The target is the glycerol uptake operon antiterminator regulatory protein from Staphylococcaceae.

Target sequence: MKADKKLIAAVLNFKQLEKAIKFKENLKCVFVLFGNISNLEHIVKQLNDEDIPCYIHLEYIDGLKVDDYAFKYLKNNVKAKGIITTRSGHIKRAHKEKLEVVQRSFIVDTRMLNLTLAGLEKNQPDYLEIMPALVSDLIPEIKKHTDIPIITGGLVNYDYVFERALEHGAEAVSTSNINMWKYISNNY

Starting nanobody, numbered sequentially along the chain: QVQLVESGGGLVQPGGSLRLSCAASGFTISSAAMGWYRQAPGKQRELVARFISGGITSYADSVKGRFTISGDNAKNTVYLQMNSLKPEDTAVYYCNALRLSEKHPDRIDDYWGQGTQVTVSS

Folding the sequences together gives this model.
Amino acid sequence: MKADKKLIAAVLNFKQLEKAIKFKENLKCVFVLFGNISNLEHIVKQLNDEDIPCYIHLEYIDGLKVDDYAFKYLKNNVKAKGIITTRSGHIKRAHKEKLEVVQRSFIVDTRMLNLTLAGLEKNQPDYLEIMPALVSDLIPEIKKHTDIPIITGGLVNYDYVFERALEHGAEAVSTSNINMWKYISNNY
Amino acid sequence: QVQLVESGGGLVQPGGSLRLSCAASGFTISSAAMGWYRQAPGKQRELVARFISGGITSYADSVKGRFTISGDNAKNTVYLQMNSLKPEDTAVYYCNALRLSEKHPDRIDDYWGQGTQVTVSS
């Protein structure tokens, strides 16, 4: 991820991918949240040709059985910078192939928070993404337990959601909302 | 199906107290991150207090020590006790719920009440 950027474009389709590339100077990276085994290399090539780091959400790729060869494929053929996953069991497997890992954690109750914190003791992702961004007020508590860089995303449709996330200690915010891409690019 | 109904707002003098209630239906508050937000005219909406079942709470710095959020799982209701009210607390107060979607993996749904007006004025 690019160190000084605050915007992560989460792209859900080719139209958003094309638009995200127009913001490349303001992007920390792109989260690829769509695709299948037949088109993923093309998707990532478009981003790599623009020097945009990209991370592939494993659970969103159609036709990809997640075994050891999936990680080799993502590294060697797709040439992604890393992966996004909700499953901490994939972290060591991705790291073995020198893929970075963004672990996505949904925190809407105490059980989910405690599971996230316990998981960090065993497997350390390169980034922790806290979902949804509106719970960014929990970030200071999470930071007491880890030095892993924290980003946040989900339901980022208003300026105040983004602003509060940064104030609470998120390094960056992911969003699929193009109006937020414009807002953040113009102000950060 | 999902509804959040706020009550307890009104006009109060500086230094006074109010208790807001948010009655939830269509889900259990123990399965959601519950929150109170407020929005004054011309200002951005801001988090006032968050309640996550199991006792985790957080507060905006501007209300710490004066406001207390709590939940009653049996009544499926979240409360905001507001003490030592100031004119700066004047706003519409909204109840919010954040839930993991049952229909779509990796999706969060947000729900908002209609809001209740709190006015702190002499």

All structures and binding changes described here are computed predictions, not laboratory measurements.

## Round 1

Problem: What does Arg50Asn do in the binder's CDR2?

Solution: Arg50Asn is predicted to destabilize the complex severely, so the starting design remains the baseline. Arg50 forms a salt bridge with target Asp137, hydrogen-bonds to the backbone of target Leu134 and rests against target Val135. With asparagine, the binder cannot be placed reliably, probably because a short, neutral side chain supplies neither the reach nor the charge.

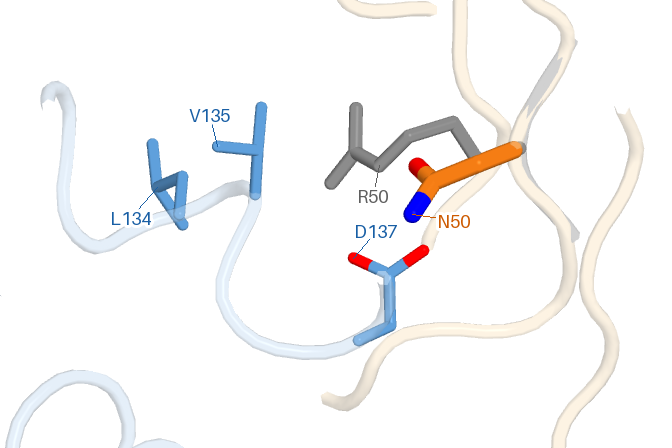
Arg50Asn is overlaid on the baseline pose, with the old side chain gray, the new one orange and target Leu134, Val135 and Asp137 blue. Each close-up shows one of several predicted models, with close polar atoms joined by dashes; a bond that most other predictions lack is treated as absent in the text.

## Round 2

Problem: How does Ile56Pro fare in the same loop?

Solution: The modelled interface improves with Ile56Pro, which enters the baseline. Isoleucine lies against target Thr110, whereas proline meets target Leu113. The backbone of binder Gly55 also gains a hydrogen bond to target Thr110, and binder Ile108 picks up target Val108. Proline's rigid ring may hold the loop in a shape that suits this surface.

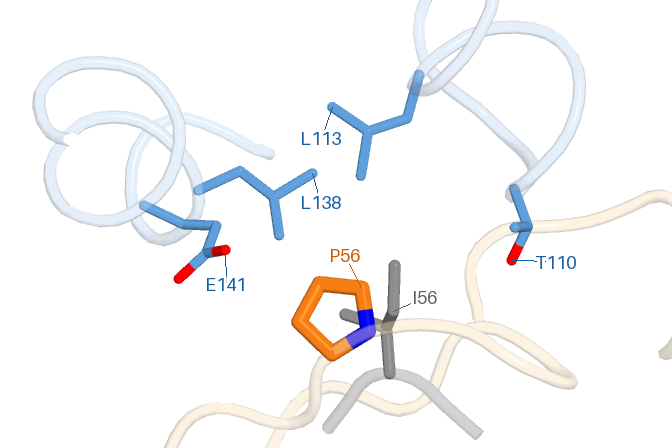
Ile56Pro is shown with target Thr110, Leu113, Leu138 and Glu141.

## Round 3

Problem: What follows from Ile52Gln in CDR2?

Solution: Ile52Gln brings a large predicted loss and is dropped. Ile52 sits against target Asp109, Thr110 and Leu138, while the variant has no dependable binding arrangement. A flexible, polar amide seems a poor substitute for hydrocarbon here, even though two of those neighbors are polar.

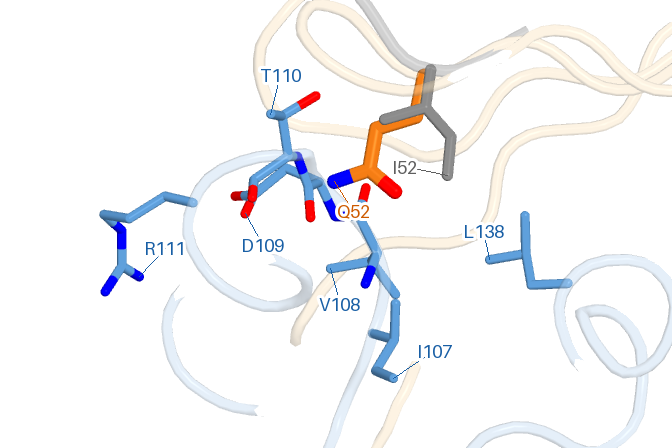
Ile52Gln is laid onto the baseline pose near target Asp109, Thr110 and Leu138.

## Round 4

Problem: What happens when Gly55Leu/Leu100Gln changes CDR2 and CDR3 together?

Solution: The calculation strongly disfavors Gly55Leu/Leu100Gln, and the baseline stands. Leu55 reaches target Leu113 but lacks glycine's backbone hydrogen bond to target Thr110. Gln100 keeps leucine's contact with target Met112 and loses target Phe106. The binder's framework also lets go of target Tyr160 and Asp137. Restricting a glycine turn or making a hydrophobic contact polar could each be costly, but their effects cannot be separated.

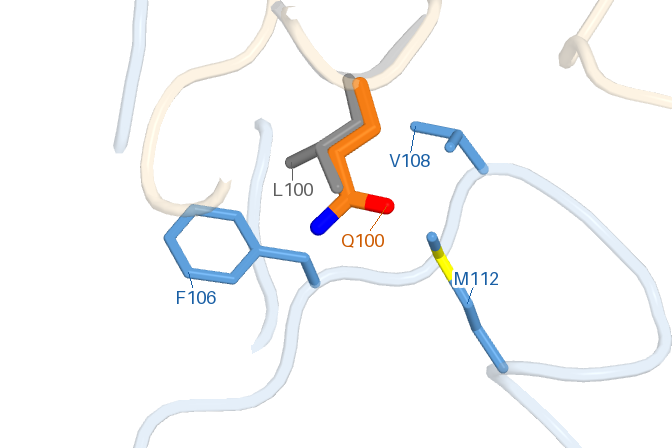
Leu100Gln appears beside target Phe106, Val108 and Met112.

## Round 5

Problem: How does the design respond to Ser31Asn in CDR1?

Solution: Ser31Asn leaves the prediction about level and is not kept. Both side chains only graze target Val108 and Asp109, so exchanging these small polar groups probably matters little. Binder Asp106 loses its contact with target Phe106 at no evident cost.

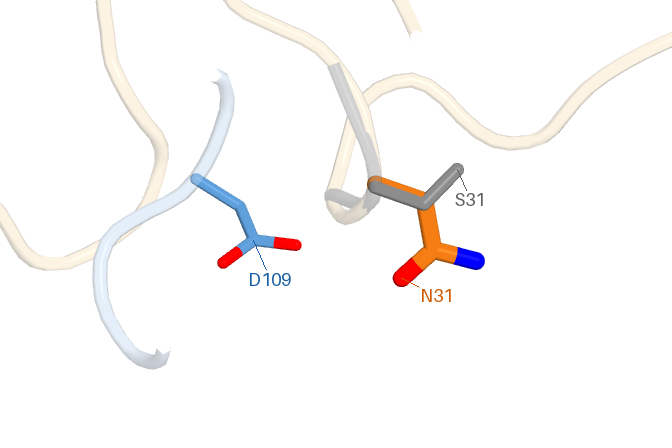
Ser31Asn is drawn with target Asp109.

## Round 6

Problem: What is the effect of Asp106Tyr/Ile108Val in CDR3?

Solution: Asp106Tyr/Ile108Val is predicted to stabilize the complex, and both mutations join the baseline. Where aspartate touches target Phe106, the larger tyrosine extends to target Glu59, Tyr60 and Thr86. Valine retains isoleucine's contacts with target Phe106, Val108 and Pro132 but gives up Leu155, and binder Leu100 gains target Val108. Either the broad ring or a neater fit of valine could be responsible, and this round alone cannot say which.

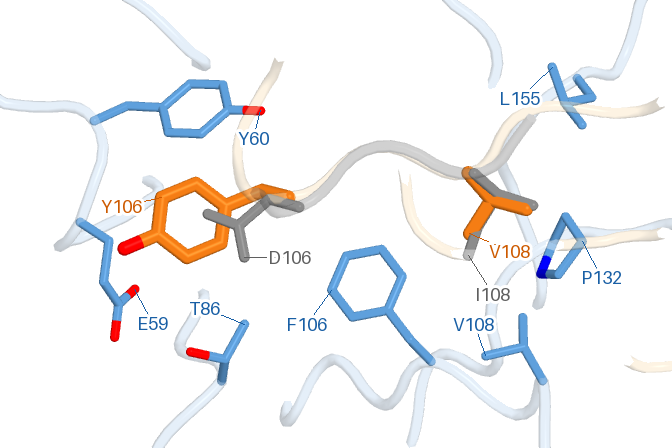
Asp106Tyr/Ile108Val is shown among target Glu59, Tyr60, Thr86, Phe106, Val108, Pro132 and Leu155.

## Round 7

Problem: What does the calculation make of Ile52Leu in CDR2?

Solution: Ile52Leu yields a predicted gain and is carried forward. In this comparison, isoleucine contacts target Asp109 and Thr110, while leucine contacts target Asp109 and Leu138. The two are equally large and nonpolar, but leucine branches farther from the backbone, which may seat it better against the target's leucine.

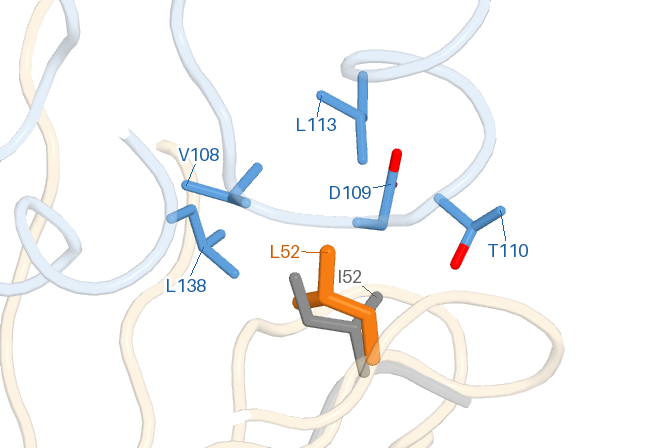
Ile52Leu appears with target Asp109, Thr110 and Leu138.

## Round 8

Problem: How does Arg50Glu in CDR2 affect the complex?

Solution: The modelled interface deteriorates sharply with Arg50Glu, so arginine stays. No trustworthy placement emerges for the variant. Glutamate cannot donate arginine's hydrogen bond to the target Leu134 backbone, and it would put a negative charge near target Asp137. Since neutral asparagine also fares badly, losing arginine's interactions may be explanation enough, even without repulsion.

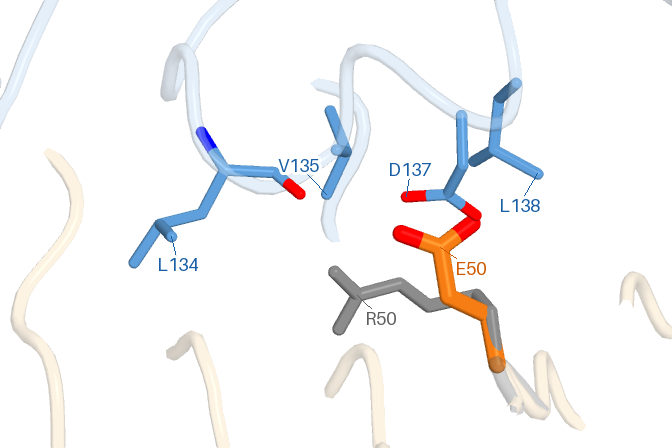
Arg50Glu is superimposed on the baseline pose beside target Leu134, Val135, Asp137 and Leu138.

## Round 9

Problem: What happens when Tyr106Asp restores the binder's original residue?

Solution: Tyr106Asp is roughly neutral in the calculation, and the baseline keeps tyrosine. The ring contacts target Glu59, Tyr60, Thr86 and Phe106, whereas aspartate merely brushes Tyr60 and Phe106. Elsewhere, binder Pro56 gains target Glu141 and binder Arg50 loses target Val135. Tyrosine thus looks dispensable, which points to Ile108Val as the likelier source of the gain in round 6.

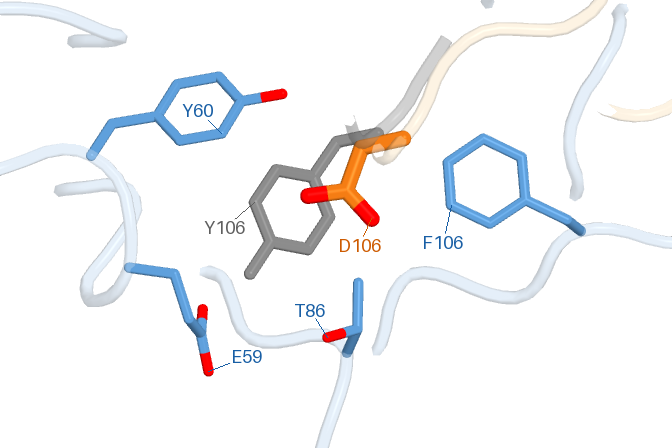
Tyr106Asp is drawn with target Glu59, Tyr60, Thr86 and Phe106.

## Round 10

Problem: How does the CDR3 pair Tyr106Asp/Asp110Glu fare?

Solution: Predicted binding hardly moves with Tyr106Asp/Asp110Glu, and neither mutation is adopted. Binder Asp106 now hydrogen-bonds to target Tyr60 and touches target Phe106, while Glu110 meets target Leu155 as the shorter aspartate does. The shifts at binder Pro56 and Arg50 recur, and binder Val108 reaches target Leu155. A new hydrogen bond need not bring a net benefit.

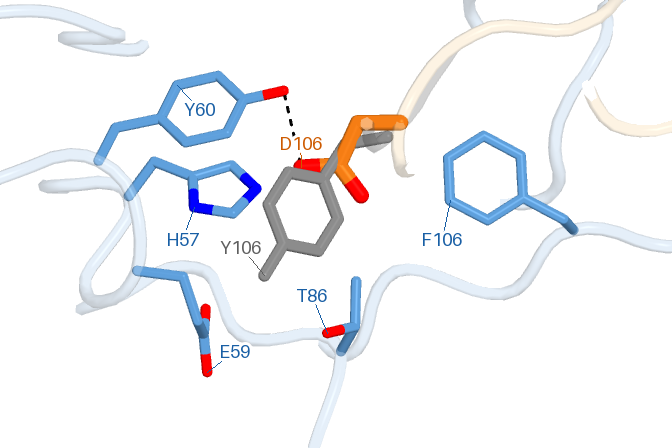
Tyr106Asp is shown near target His57, Glu59, Tyr60, Thr86 and Phe106.

## Round 11

Problem: What does Tyr106Leu do in CDR3?

Solution: Tyr106Leu is neither favored nor disfavored, leaving the baseline as it is. Leucine still lies against the target's aromatic Tyr60 and Phe106 but misses Glu59 and Thr86. Those two contacts apparently contribute little.

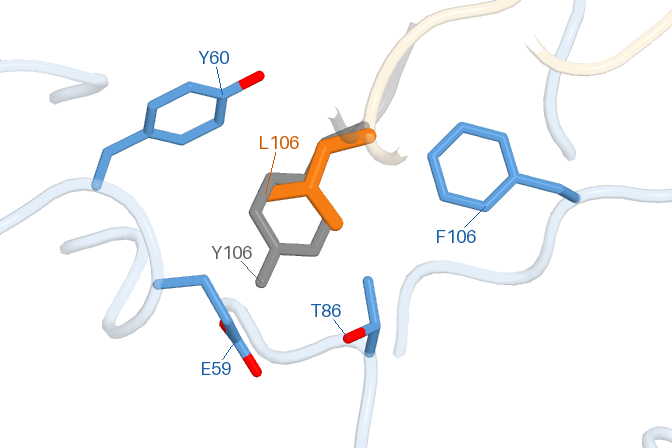
Tyr106Leu appears alongside target Glu59, Tyr60, Thr86 and Phe106.

## Round 12

Problem: What comes of Ser53Leu in CDR2?

Solution: Ser53Leu makes no appreciable predicted difference and is set aside. This position hydrogen-bonds to target Thr110 through its backbone, so leucine can preserve the bond. Binder Arg50 gains target Leu138 and binder Leu52 gains target Thr110 and Leu113, while framework Gln44 and Arg45 lose target Tyr160. These shifts may offset one another.

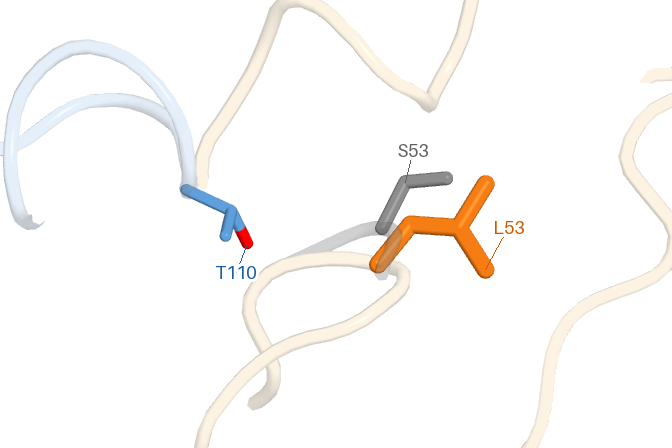
Ser53Leu is shown next to target Thr110.

## Round 13

Problem: How does the design respond to Leu52Thr in CDR2?

Solution: Leu52Thr is disfavored by the calculation, so leucine remains. Threonine makes a hydrogen bond to target Thr110 but gives up leucine's contacts with target Asp109 and Leu138. As with glutamine earlier, a polar group seems unable to replace well-fitted nonpolar packing.

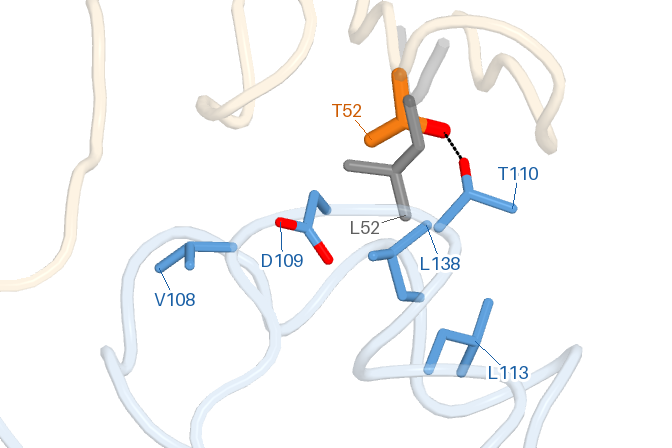
Leu52Thr is drawn among target Asp109, Thr110 and Leu138.

## Round 14

Problem: What is the effect of Ser53Gly/Arg99Leu, spanning CDR2 and CDR3?

Solution: Ser53Gly/Arg99Leu produces a predicted loss and is discarded. Glycine keeps the backbone hydrogen bond to target Thr110, and binder residue 99 only skims target Val108 before and after. The contacts do not explain the result, and neither mutation can be singled out.

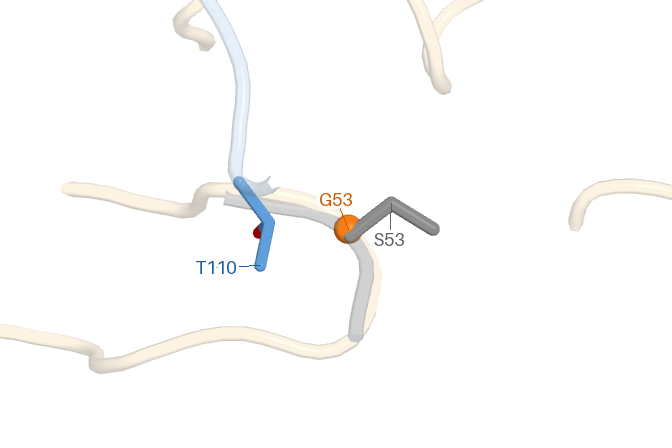
Ser53Gly appears with target Thr110.

## Round 15

Problem: What happens with Ser58Arg/Leu98Phe, also in CDR2 and CDR3?

Solution: Ser58Arg/Leu98Phe is predicted to destabilize the complex greatly, and the baseline holds. Ser58 hydrogen-bonds to target Asp137, and Leu98 nestles against target Pro132 and Leu134. The variant's position is too uncertain to assign contacts. Both replacements are bulkier, so crowding is plausible at either site.

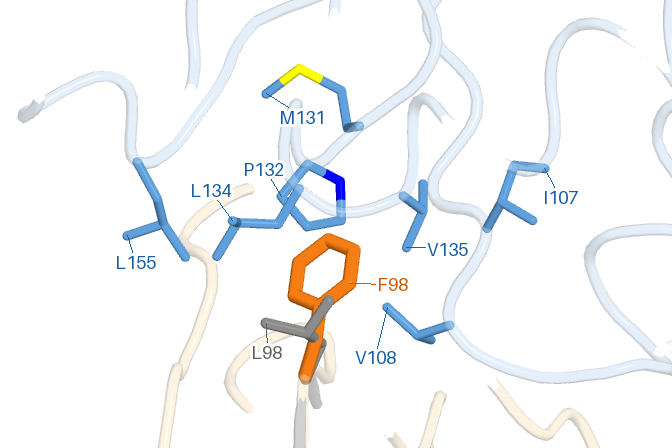
Leu98Phe is overlaid on the baseline pose near target Val108, Pro132, Leu134 and Leu155.

## Round 16

Problem: How does Tyr106Trp in CDR3 compare?

Solution: The modelled interface holds steady with Tyr106Trp, which is not retained. Tryptophan keeps target Glu59, Tyr60 and Phe106 and loses Thr86. Acidic, aliphatic and aromatic residues all perform similarly here, suggesting a tolerant position.

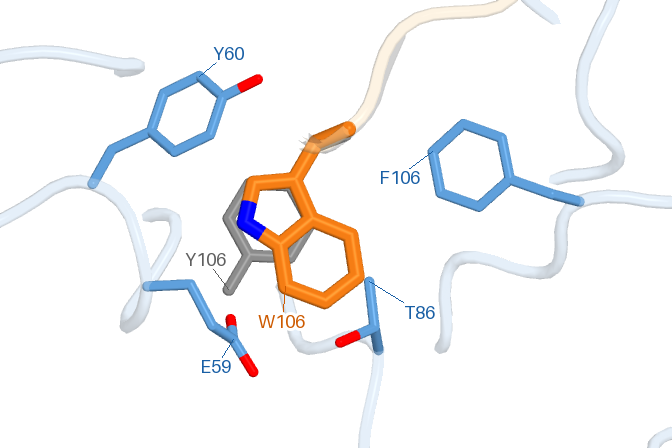
Tyr106Trp is shown with target Glu59, Tyr60, Thr86 and Phe106.

## Round 17

Problem: What follows from Leu52Phe/Asp110His in the binder?

Solution: With Leu52Phe/Asp110His the modelled interface deteriorates, so the baseline is unchanged. Phenylalanine keeps target Asp109 and Leu138 and adds target Val108, while histidine preserves aspartate's contact with target Leu155. Binder Arg50 loses target Val135. The larger ring might disturb that arginine, or removing the acid might matter, but the pair does not distinguish these possibilities.

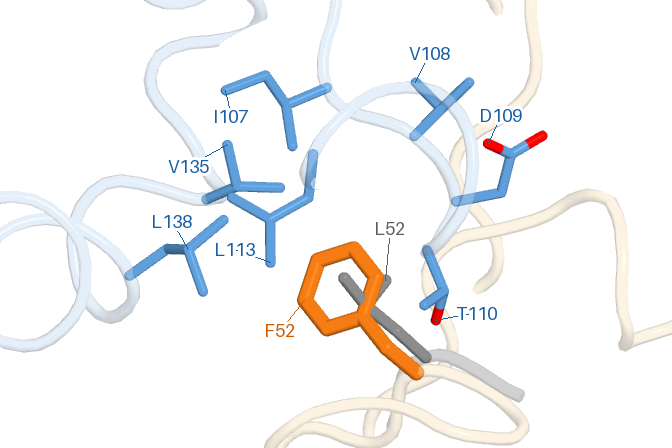
Leu52Phe is drawn among target Val108, Asp109, Val135 and Leu138.

## Round 18

Problem: What does Ser30Leu do in CDR1?

Solution: Ser30Leu leaves predicted binding essentially the same and is not taken up. Serine and leucine both scarcely reach target Asp109, so the added hydrocarbon probably has little to settle against.

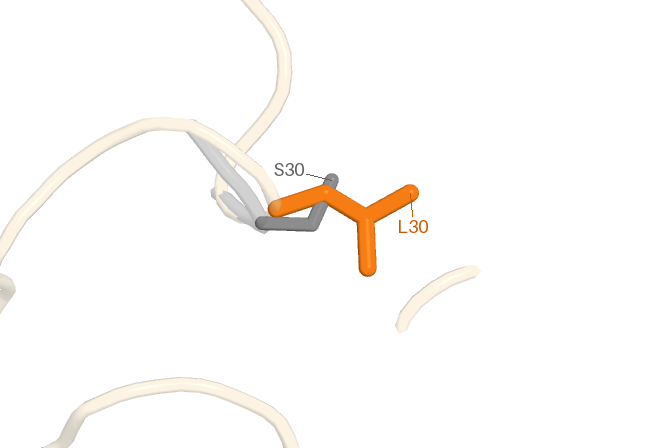
Ser30Leu is shown with no target residue close enough to draw.

## What the predictions favor

The best design carries Ile52Leu/Ile56Pro/Asp106Tyr/Ile108Val. Its interface is confidently modelled and represents a large predicted gain over the start.

Final sequence: QVQLVESGGGLVQPGGSLRLSCAASGFTISSAAMGWYRQAPGKQRELVARFLSGGPTSYADSVKGRFTISGDNAKNTVYLQMNSLKPEDTAVYYCNALRLSEKHPYRVDDYWGQGTQVTVSS

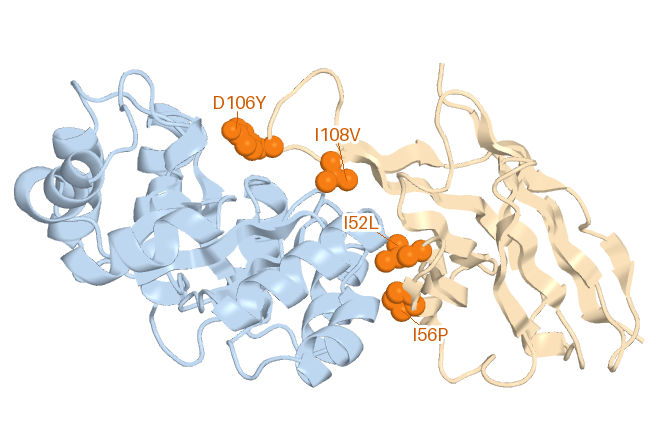
The final complex shows the target in pale blue, the binder in pale orange and the mutated side chains as orange spheres.

The predictions favor a binder that meets target Asp137 with polar partners and covers the nearby hydrophobic surface with moderately sized nonpolar side chains. Binder Arg50 appears central, combining the salt bridge with a hydrogen bond to the target Leu134 backbone, while binder Ser58 adds another bond to Asp137. At binder position 52, leucine is preferred to isoleucine. Proline is favored at 56, accompanied by backbone hydrogen bonds from binder residues 53 and 55 to target Thr110.

In CDR3, the favored design uses Leu98, Leu100 and Val108 to cover the target's Phe106, Val108, Met112, Pro132 and Leu134, though the advantage of valine is inferred indirectly. Binder Ala33 pairs backbone to backbone with target Val108, a contact that no mutation probes.

The calculations argue against asparagine or glutamate at binder position 50 and polar residues at 52. They also disfavor Gly55Leu/Leu100Gln and Ser58Arg/Leu98Phe strongly, and Ser53Gly/Arg99Leu and Leu52Phe/Asp110His less severely, with each judged only as a pair. Binder positions 30, 31 and 106 accept the replacements tried but offer no predicted gain on their own.